The target was glutamine amidotransferase-like class 1 domain-containing protein 1, from a bilaterian animal. Its site combined a largely helical patch, bearing both nonpolar and acidic side chains, with an extended strand near the C-terminus.

Target sequence, possibly a single domain: MASRGSCLVVISSAVEGVSAGPFMQACTLVNQSFAIQLASPSGRQAEYVNQDDNNRRWFNEFRSKASSTPISLDTVDVNRYSAILIPPCPGAIHDLVSNKDLAQIIAHFMKKKKPICAIGHGVAGLCCARGDDGKTWELDGFSLTAPSLFEVGRLPEFSSMPIVLEDFVKDHGGKYTASEPDCNHVVIDRHVITGQNTQSTVTAVQNLILMCSNISSGGSGATGGSISSGGSSGSGGGSQKHLRPSSMGLNLTILGY

Starting minibinder of 63 residues: MKKFKFPEYFLRVRDKEVFYQIAFYLLQKALNSDDPDIEYTLTVSYDEDDDTWYIDVKRRKRR

The two are predicted to dock like this:
């Protein structure tokens, strides 16, 4: 029996892959309300990384289904989908971040105010979308989250990462917020839902489903805001002199030219 | 006048090697800035009492 609409789930096909646990969680939730269509840059199969005993059976079943084969992003008919979801994909900063087909899909969803949900490094999928001038980031002025500098700076592969999404958001006019590393943190602004990390997956997807339900019932749109389950985030704060504990310090002032 | 491009940060980091990675990254970001009207202030310190490294990055428009 057909669900009420279809959700386009965009995943990375880069070797760094898709986070297995969060992908399974997102699909399980979304299937309750939507038909899922997977898409990837060239229709290539994803690497589902960090599988464990808890999800291995699910993935064996998943691979047996025809729906586990993504379509190519360049074949997507945007009018078929009522929502887009980009789950946690470590690979997304390597391929989705610069994908021109995804840029056009995101621009359509922004123009039509259709629900967008991007989680963890899946937020990289929002980066290449530009407005009519070809220069302005489509999410300029939006409140959103993404993996923080602190979260990614802990990783041994940090020096080889092509982008720090916290920096991208701040540099392109987004209003960035985050919680402490590994804490659930979801930001909703208008039709756009973002989650900071893999731990935010369930909360972000539940809000996507709720947002789509409210649109169908004629409900009011959600107001902007942040949802956090942990303590307050200290990152991005405006306080400037709190680096004065009683010990050694260094101040550097760097002027541009 | 262009918007400020170097984001502000305030971080507390216990692991020295993580501190080095982040501090070096932020220093490179500041040095690669091409806006002559913007002053970047990077403050790093170590508090022996709680074994924690502190990083504060501020950006402000300078005449």
């Amino acid at each position: 029996m057909a669900s009420r609409g279809s959700c386009l789930v965009v995943i990375s096909s880069a070797v760094e892959g898709v986070s297995a646990g969060p992908f399974m969680q997102a699909c399980t939730l979304v299937n309750q309300s939507f038909a899922i269509q997977l898409a990837s840059p060239s229709g290539r199969q994803a690497e589902y990384v960090n599988q464990d005993d808890n999800n291995r059976r699910w993935f064996n079943e998943f691979r047996s289904k025809a729906s586990s084969t993504p379509i190519s992003l360049d074949t997507v008919d945007v009018n078929r989908y009522s929502a887009i979801l980009i789950p946690p994909c470590p690979g997304a900063i390597h391929d989705l971040v610069s994908n021109k087909d995804l840029a056009q899909i995101i621009a359509h969803f922004m123009k039509k105010k259709k629900p967008i949900c991007a989680i963890g490094h899946g937020v990289a999928g929002l980066c290449c979308a530009r407005g009519d001038d070809g220069k302005t980031w489509e999410l300029d002025g939006f409140s959103l989250t993404a993996p923080s500098l602190f979260e990614v700076g802990r990783l041994p592969e940090f020096s080889s990462m092509p982008i720090v999404l916290e920096d991208f958001v701040k540099d392109h006019g987004g209003k960035y917020t985050a919680s402490e590393p590994d804490c659930n943190h979801v930001v909703i602004d208008r039709h756009v839902i973002t989650g900071q990390n893999t731990q935010s997956t369930v909360t972000a997807v539940q809000n996507l489903i709720l947002m789509c339900s409210n649109i169908s019932s004629g409900g009011s749109g959600a107001t902007g805001g942040s949802i956090s389950s942990g303590g307050s985030s200290g990152s991005g704060g405006g306080s400037q002199k709190h680096l004065r504990p009683s010990s050694m310090g260094l101040n550097l002032t760097i002027l541009g030219y | 006048m262009k918007k400020f491009k170097f984001p502000e940060y305030f971080l507390r980091v216990r692991d020295k090697e993580v501190f080095y990675q982040i501090a070096f990254y932020l220093l490179q970001k500041a040095l690669n800035s091409d806006d002559p009207d913007i002053e970047y202030t990077l403050t790093v310190s170590y508090d022996e009492d709680d074994d924690t490294w502190y990083i504060d990055v501020k950006r402000r428009k300078r005449r």

No experiment stood behind the structures or binding outcomes described here; all were computed predictions.

The binder's second strand paired with the target backbone at M248, L250, L252, I254 and G256. Its helix and first strand covered target L149, F150, G153 and F158 and reached the acidic D167 and D171. Throughout, residues numbered above 63 belong to the target and the rest to the binder. Each variant was made from, and compared with, the best design up to that point, called the parent sequence.

The first variant modeled was L11A, I22L and I55V, and it appeared to impair binding severely. I22 had rested against target L149, F150 and G153, L11 had grazed L149, and I55 had made no lasting contact. The variant could not be placed reliably on the target. Altered packing around L149 was a plausible cause, as was a disturbed binder fold.

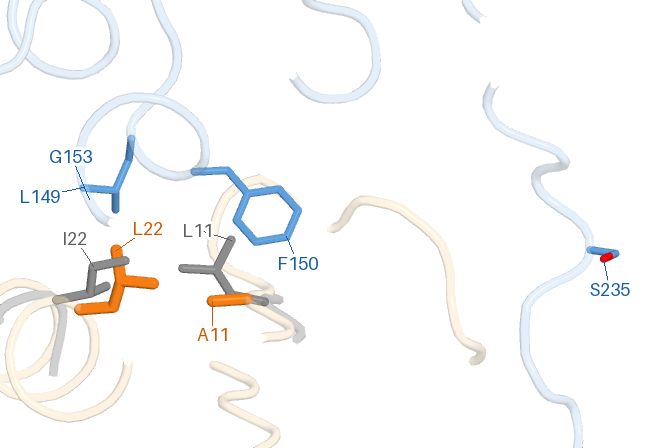
Replacements I22L and L11A are shown near target L149, F150 and G153, with old side chains gray, new ones orange and target residues blue. In every panel, a dashed line is a polar contact in that particular model; the description keeps to bonds found in a majority of the models.

The variant with S45L and Y54W was predicted to preserve affinity. Leucine settled against target P245 and G249, where serine had made only glancing contacts, while position 54 exchanged L243 for H242. Elsewhere the salt bridge from K29 to target D171 disappeared, so gains and losses may have canceled. Neither replacement was kept.

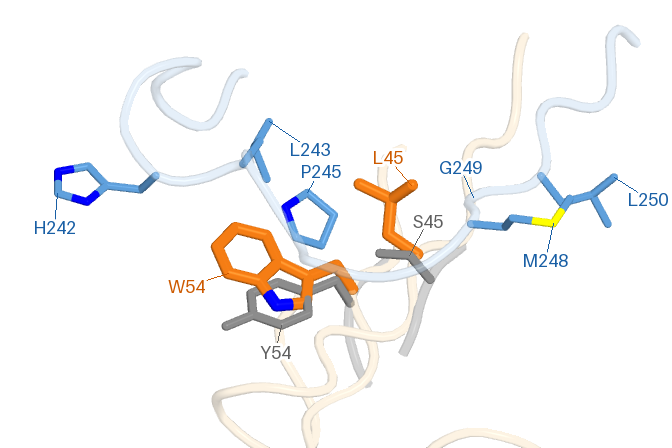
S45L and Y54W are shown with target H242, L243, P245 and G249.

With P7K and L26Y, engagement with the target was expected to fade. P7 had lain against target K170 and L26 against L149, and no dependable binding geometry emerged for their replacements. A lysine beside K170 could have been repelled, and tyrosine may have been too bulky for the space by L149.

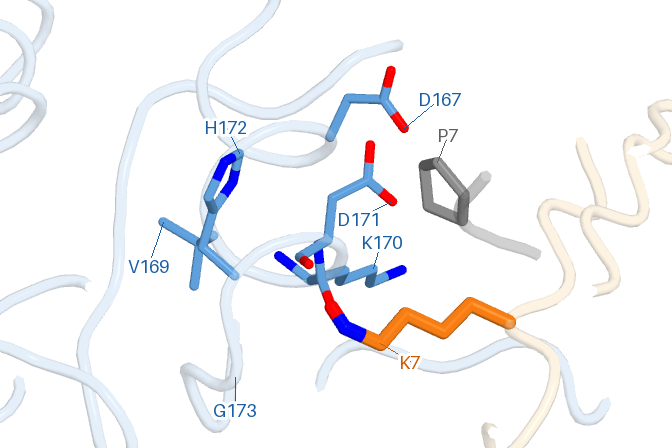
P7K is shown beside target D167, K170 and D171.

In comparison to the parent sequence, the binder carrying F6M and F10M showed essentially no change in predicted affinity. Position 6 lost a faint contact with target D171, and position 10 traded packing against H242 for a light touch on Q240. Neither aromatic ring therefore seemed essential, and the parent sequence stood.

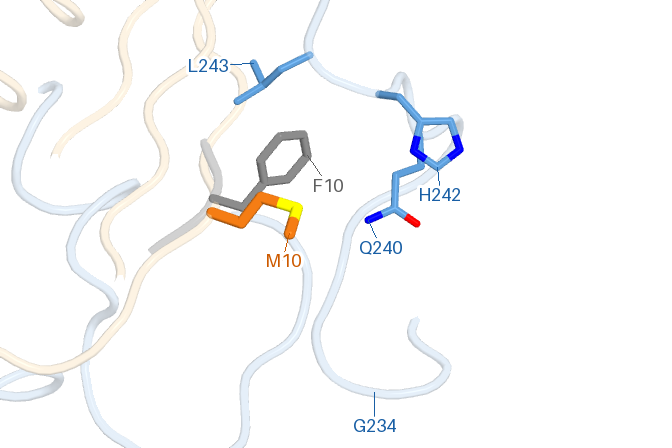
F10M is shown near target Q240, H242 and L243.

Computationally, the binder carrying Q21L, L26F and Y46S bound far less favorably than the parent sequence. Q21 had hydrogen-bonded to the backbone of target G153 and leaned on F158, L26 had met L149, and the backbone of Y46 had bonded to S247 and M248. The new arrangement was uncertain. A leucine side chain cannot supply glutamine's hydrogen bond, although that loss could not be separated from the other replacements.

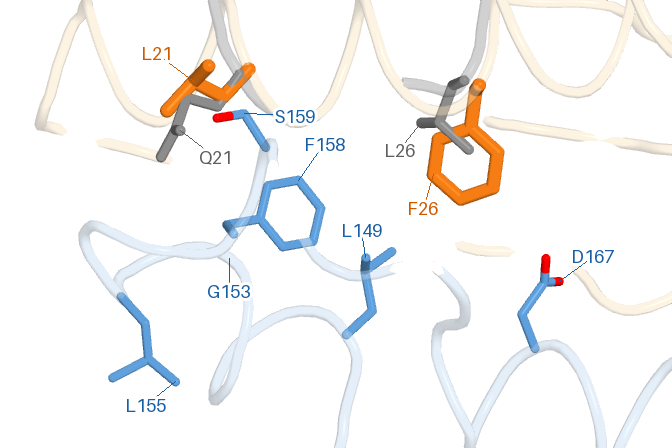
Q21L and L26F are shown with target L149, G153 and F158.

Modeled next were K29Q and D56G, which appeared to impair binding. K29 had lain along target D167 and formed a salt bridge with D171, whereas D56 had only brushed K241 and H242. No trustworthy complex was obtained. Glutamine removed a positive charge facing the acidic patch, and glycine may have loosened the binder's third strand.

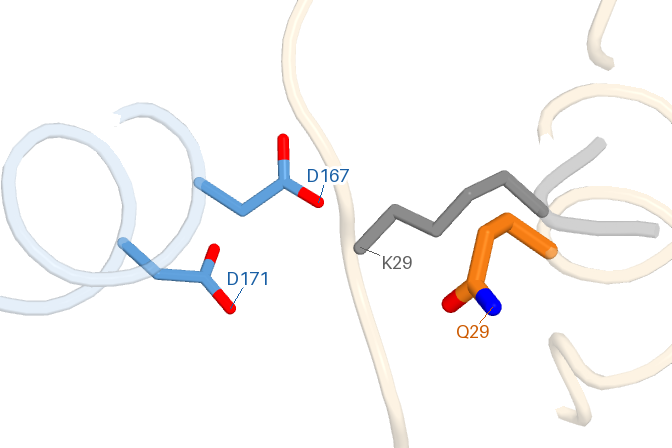
K29Q is shown opposite target D167 and D171.

The variant with Y25N and A30W was predicted to lower affinity sharply. Y25 had spanned target L149, F158 and V164 while hydrogen-bonding to D167, matching both the nonpolar and polar character of the patch. A30 had just reached I254. The variant's placement was unresolved, but asparagine was probably too short to do the tyrosine's work, and tryptophan may have crowded the target strand.

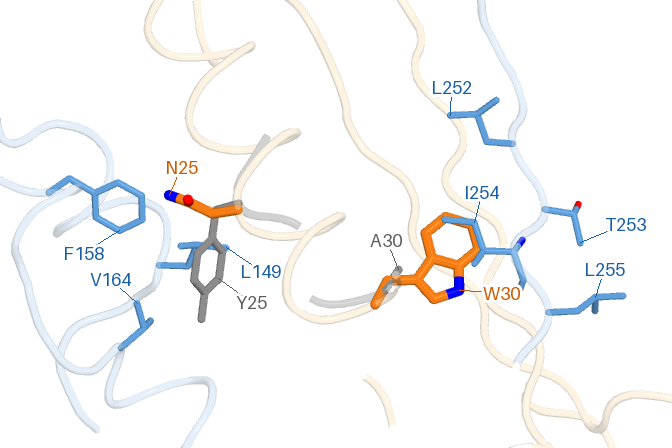
Y25N and A30W are shown near target L149, F158, V164 and I254, with the variant laid onto the earlier design's pose.

For the I22V and P36K variant, modeled engagement weakened. I22 had fitted against target L149, F150 and G153, and P36 against Y257; the new contacts could not be assigned with confidence. Valine, one carbon smaller, may have underfilled its space, while lysine gave up proline's rigidity and its ring beside the target tyrosine.

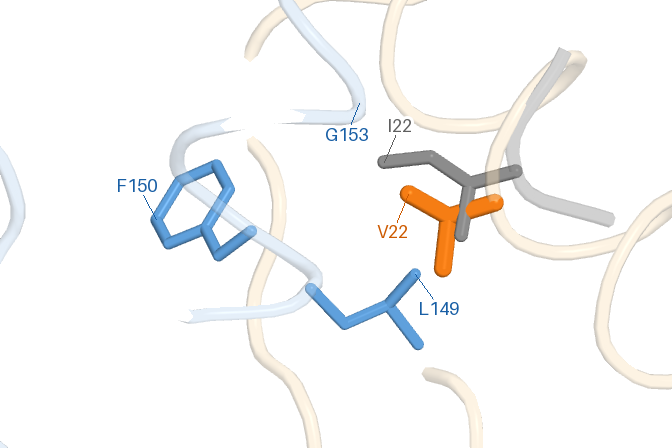
I22V is shown against target L149, F150 and G153.

Relative to the parent sequence, the binder carrying I22M and L27T showed a large loss of predicted affinity. It found no well-defined position on the target. Flexible methionine may have fitted L149 and F150 less snugly than branched isoleucine, and threonine put a small polar group where L27 had skimmed target L252 and I254. The starting design remained the parent sequence.

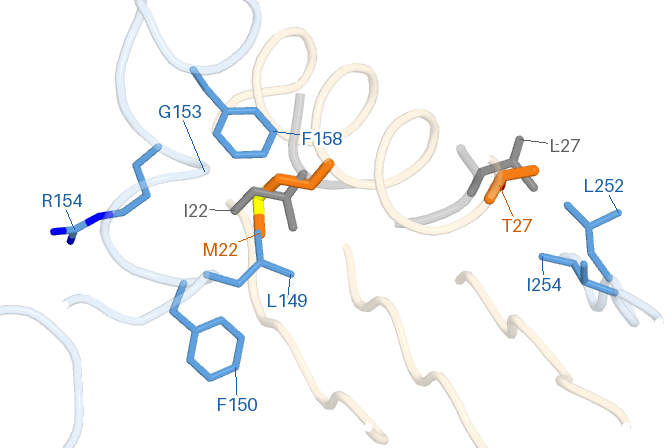
I22M and L27T are shown with target L149, F150, L252 and I254.

Computationally, the binder carrying Y9H and K29R bound more favorably than the parent sequence. H9 retained the tyrosine's contacts with target L149 and E166 and its hydrogen bond to D167. R29 formed a salt bridge with D167, whereas lysine had paired with D171, and L11 closed onto L149. Arginine's broad charged group may have suited the acidic patch, but neither replacement was tested alone. Both were carried forward.

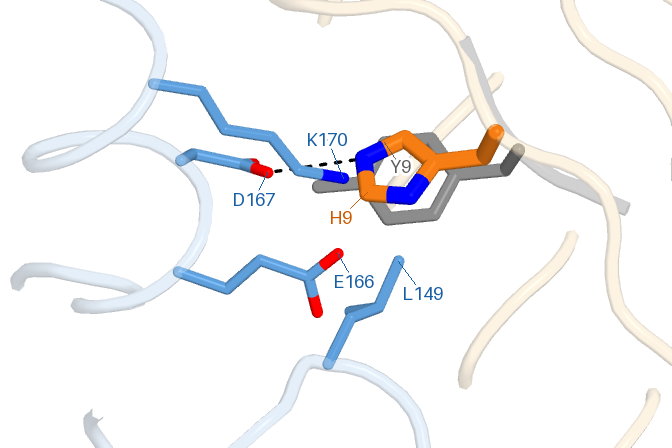
Y9H is shown among target L149, E166, D167 and K170.

When R12A, V44G and S45A were modeled, they appeared to leave binding unaffected. G44 lost valine's packing against target L250 but kept the backbone hydrogen bond, and positions 12 and 45 stayed peripheral. New salt bridges from D47 and D50 to target K241 may have offset the lost packing. The parent sequence was retained.

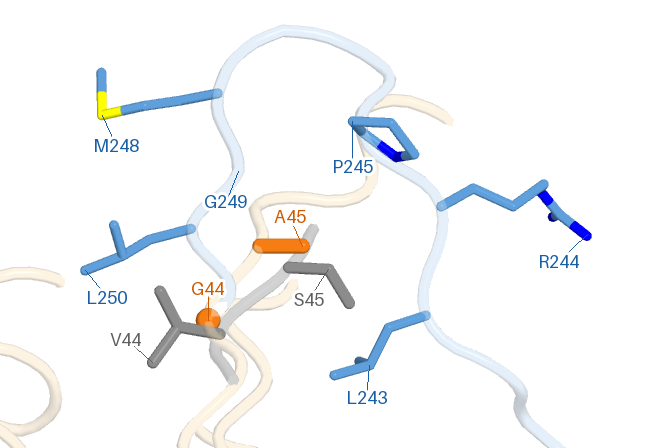
V44G and S45A are shown alongside target L243, R244, G249 and L250.

The variant with F10N, Q21L and Y54L was computed to be strongly affinity-lowering. In this parent sequence F10 and Y54 had no persistent target contacts, while Q21 bonded to the backbone of G153 and L155. The variant gave no reliable complex. This second setback involving Q21L suggested a need for hydrogen bonding at position 21, though effects on the binder's fold remained possible.

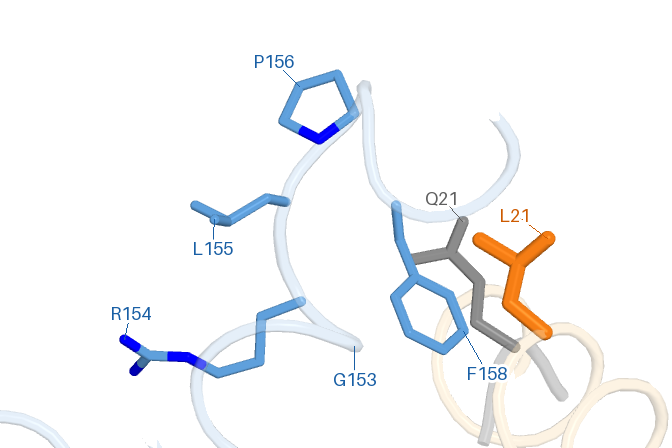
Q21L is shown near target G153, L155 and F158.

With F4R and V18H, engagement with the target was expected to intensify. V18 had contacted only target R154, whereas H18 lay against F150, G153 and R154 and hydrogen-bonded to the backbone of F150 and R154. R4 bonded to the backbone of D171, a residue that phenylalanine had scarcely reached. Either set of polar contacts could have contributed, and both replacements entered the parent sequence.

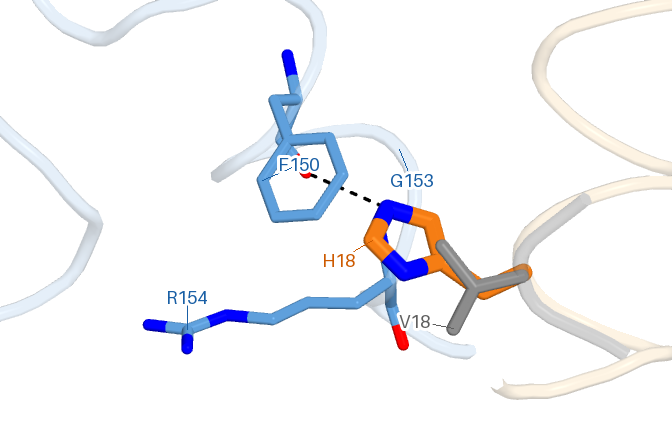
V18H is shown with target F150, G153 and R154.

In comparison to the parent sequence, the binder carrying H18T, Q21N and W53Y showed no clear change in predicted affinity. T18 still met target F150 and R154 but lost histidine's hydrogen bonds, which cast doubt on their importance. N21 reproduced glutamine's bonds to G153 and L155 and its contact with F158, while position 53 stayed out of the interface. The variant was not adopted.

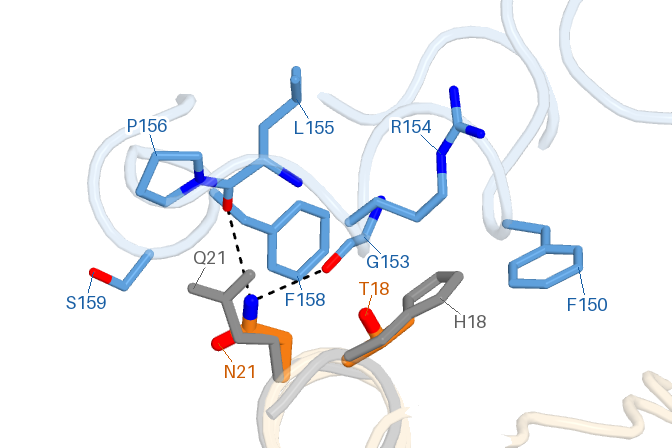
Q21N and H18T are shown near target F150, G153, R154, L155 and F158.

Computationally, the binder carrying E17Q, Q21N and V57S bound more favorably than the parent sequence. N21 kept the bond to target G153 and the contact with F158, lost the bond to L155, and nestled against G153. Elsewhere, the E8 backbone bonded to K170 and H9 regained contact with E166, while some other contacts lapsed. Positions 17 and 57 had no stable target contact before or after, and Q21N had already appeared in a neutral variant, so the contacts did not clearly explain the gain. All three replacements were carried forward.

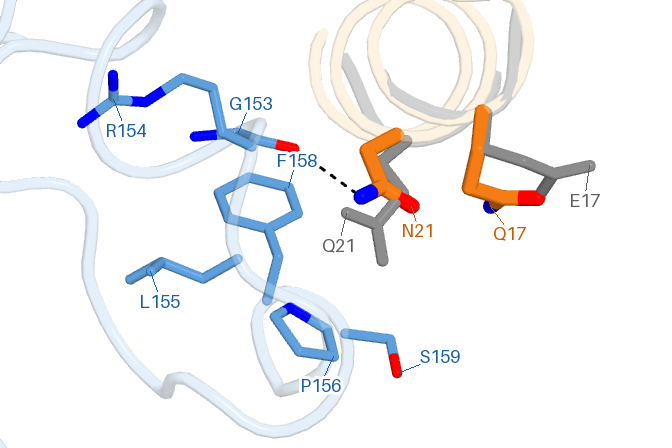
Q21N and E17Q are shown with target G153, L155 and F158.

The combination of V13I, H18T and Y20L, once modeled, appeared to leave binding about the same. I13 met target F150 as valine had, and position 20 remained off the interface. T18 again stayed against F150 and R154 without histidine's hydrogen bonding, suggesting some tolerance at position 18. The parent sequence did not change.

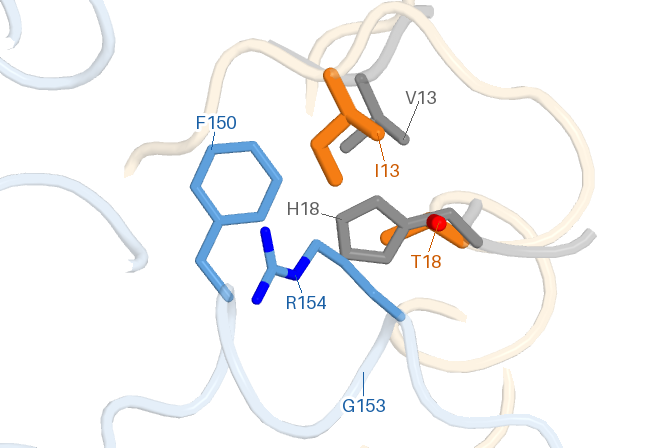
H18T and V13I are shown beside target F150, G153 and R154.

The variant with E39S, Y40F and E48Q was predicted to lower affinity. E39 had lain across target T253 and L255, Y40 had paired with the backbone of I254, and E48 had touched S247. Afterward S39 met M248, F40 met L250, and Q48 bonded to the backbone of Y257, while A30 lost I254. Such distant new partners implied a rearranged strand pairing, which could not be traced to one replacement.

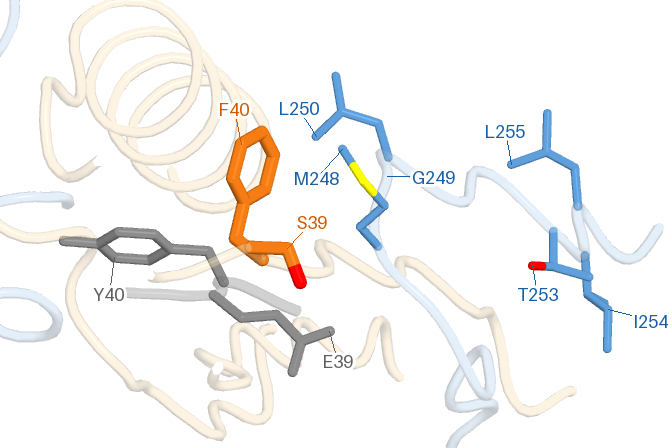
Y40F and E39S are shown along target M248, L250, T253, I254 and L255.

With N21H, L27F and R29K, modeled engagement remained steady. H21 bonded to the backbone of target G153 and L155 and reached P156, and F27 made fuller contact with L252 and I254 than leucine had. K29, however, lost the salt bridges that arginine now made with both D167 and D171. These effects may have balanced, and the replacements were not kept.

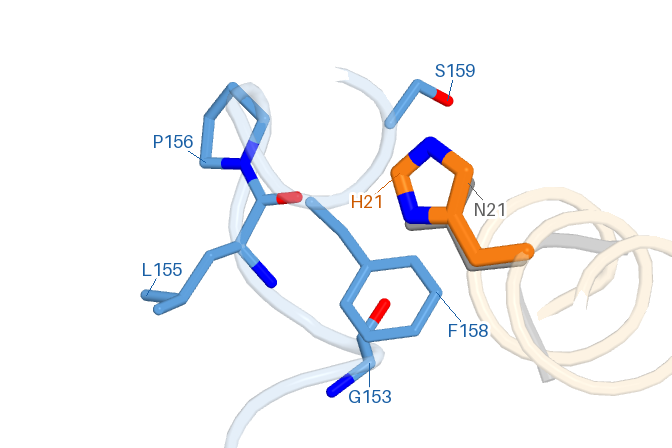
N21H is shown near target G153, L155, P156 and F158.

The best design overall carried F4R, Y9H, E17Q, V18H, Q21N, K29R and V57S. It was predicted to bind far better than the starting design, and its interface was modeled with confidence.

Final sequence: MKKRKFPEHFLRVRDKQHFYNIAFYLLQRALNSDDPDIEYTLTVSYDEDDDTWYIDSKRRKRR

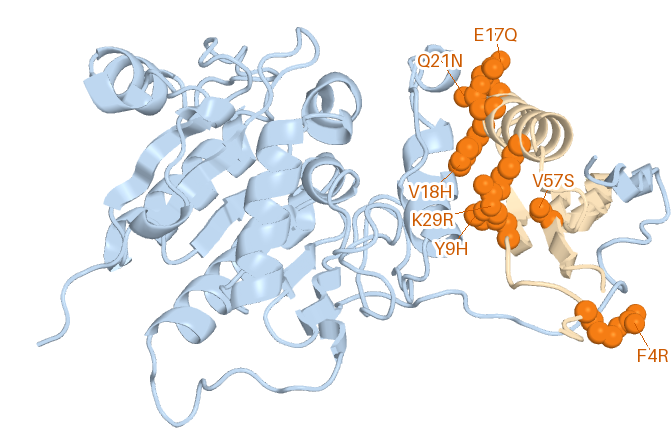
The whole final complex is shown with the target pale blue, the binder pale orange and side chains differing from the start as orange spheres.

The predictions favored a binder that held both parts of the site. Along the target strand, this meant backbone pairing through binder positions 38, 40, 42, 44 and 46, with A30 and L31 against target I254. On the helical patch, it meant nonpolar side chains at 11, 13, 22 and 26 over target L149 and F150, with isoleucine at 22, and a tyrosine at 25 linking that surface to D167. Around this core they favored histidine at 9, arginine at 29 facing target D167 and D171, histidine or threonine at 18, and a hydrogen-bond donor at 21, whether asparagine, glutamine or histidine, for the backbone of G153.

They disfavored variants that reshaped I22, shortened Y25, put an aromatic ring at 26 or leucine at 21, neutralized position 29, or displaced the strand pairing. Because every variant combined replacements, each of these single-position preferences remained an inference.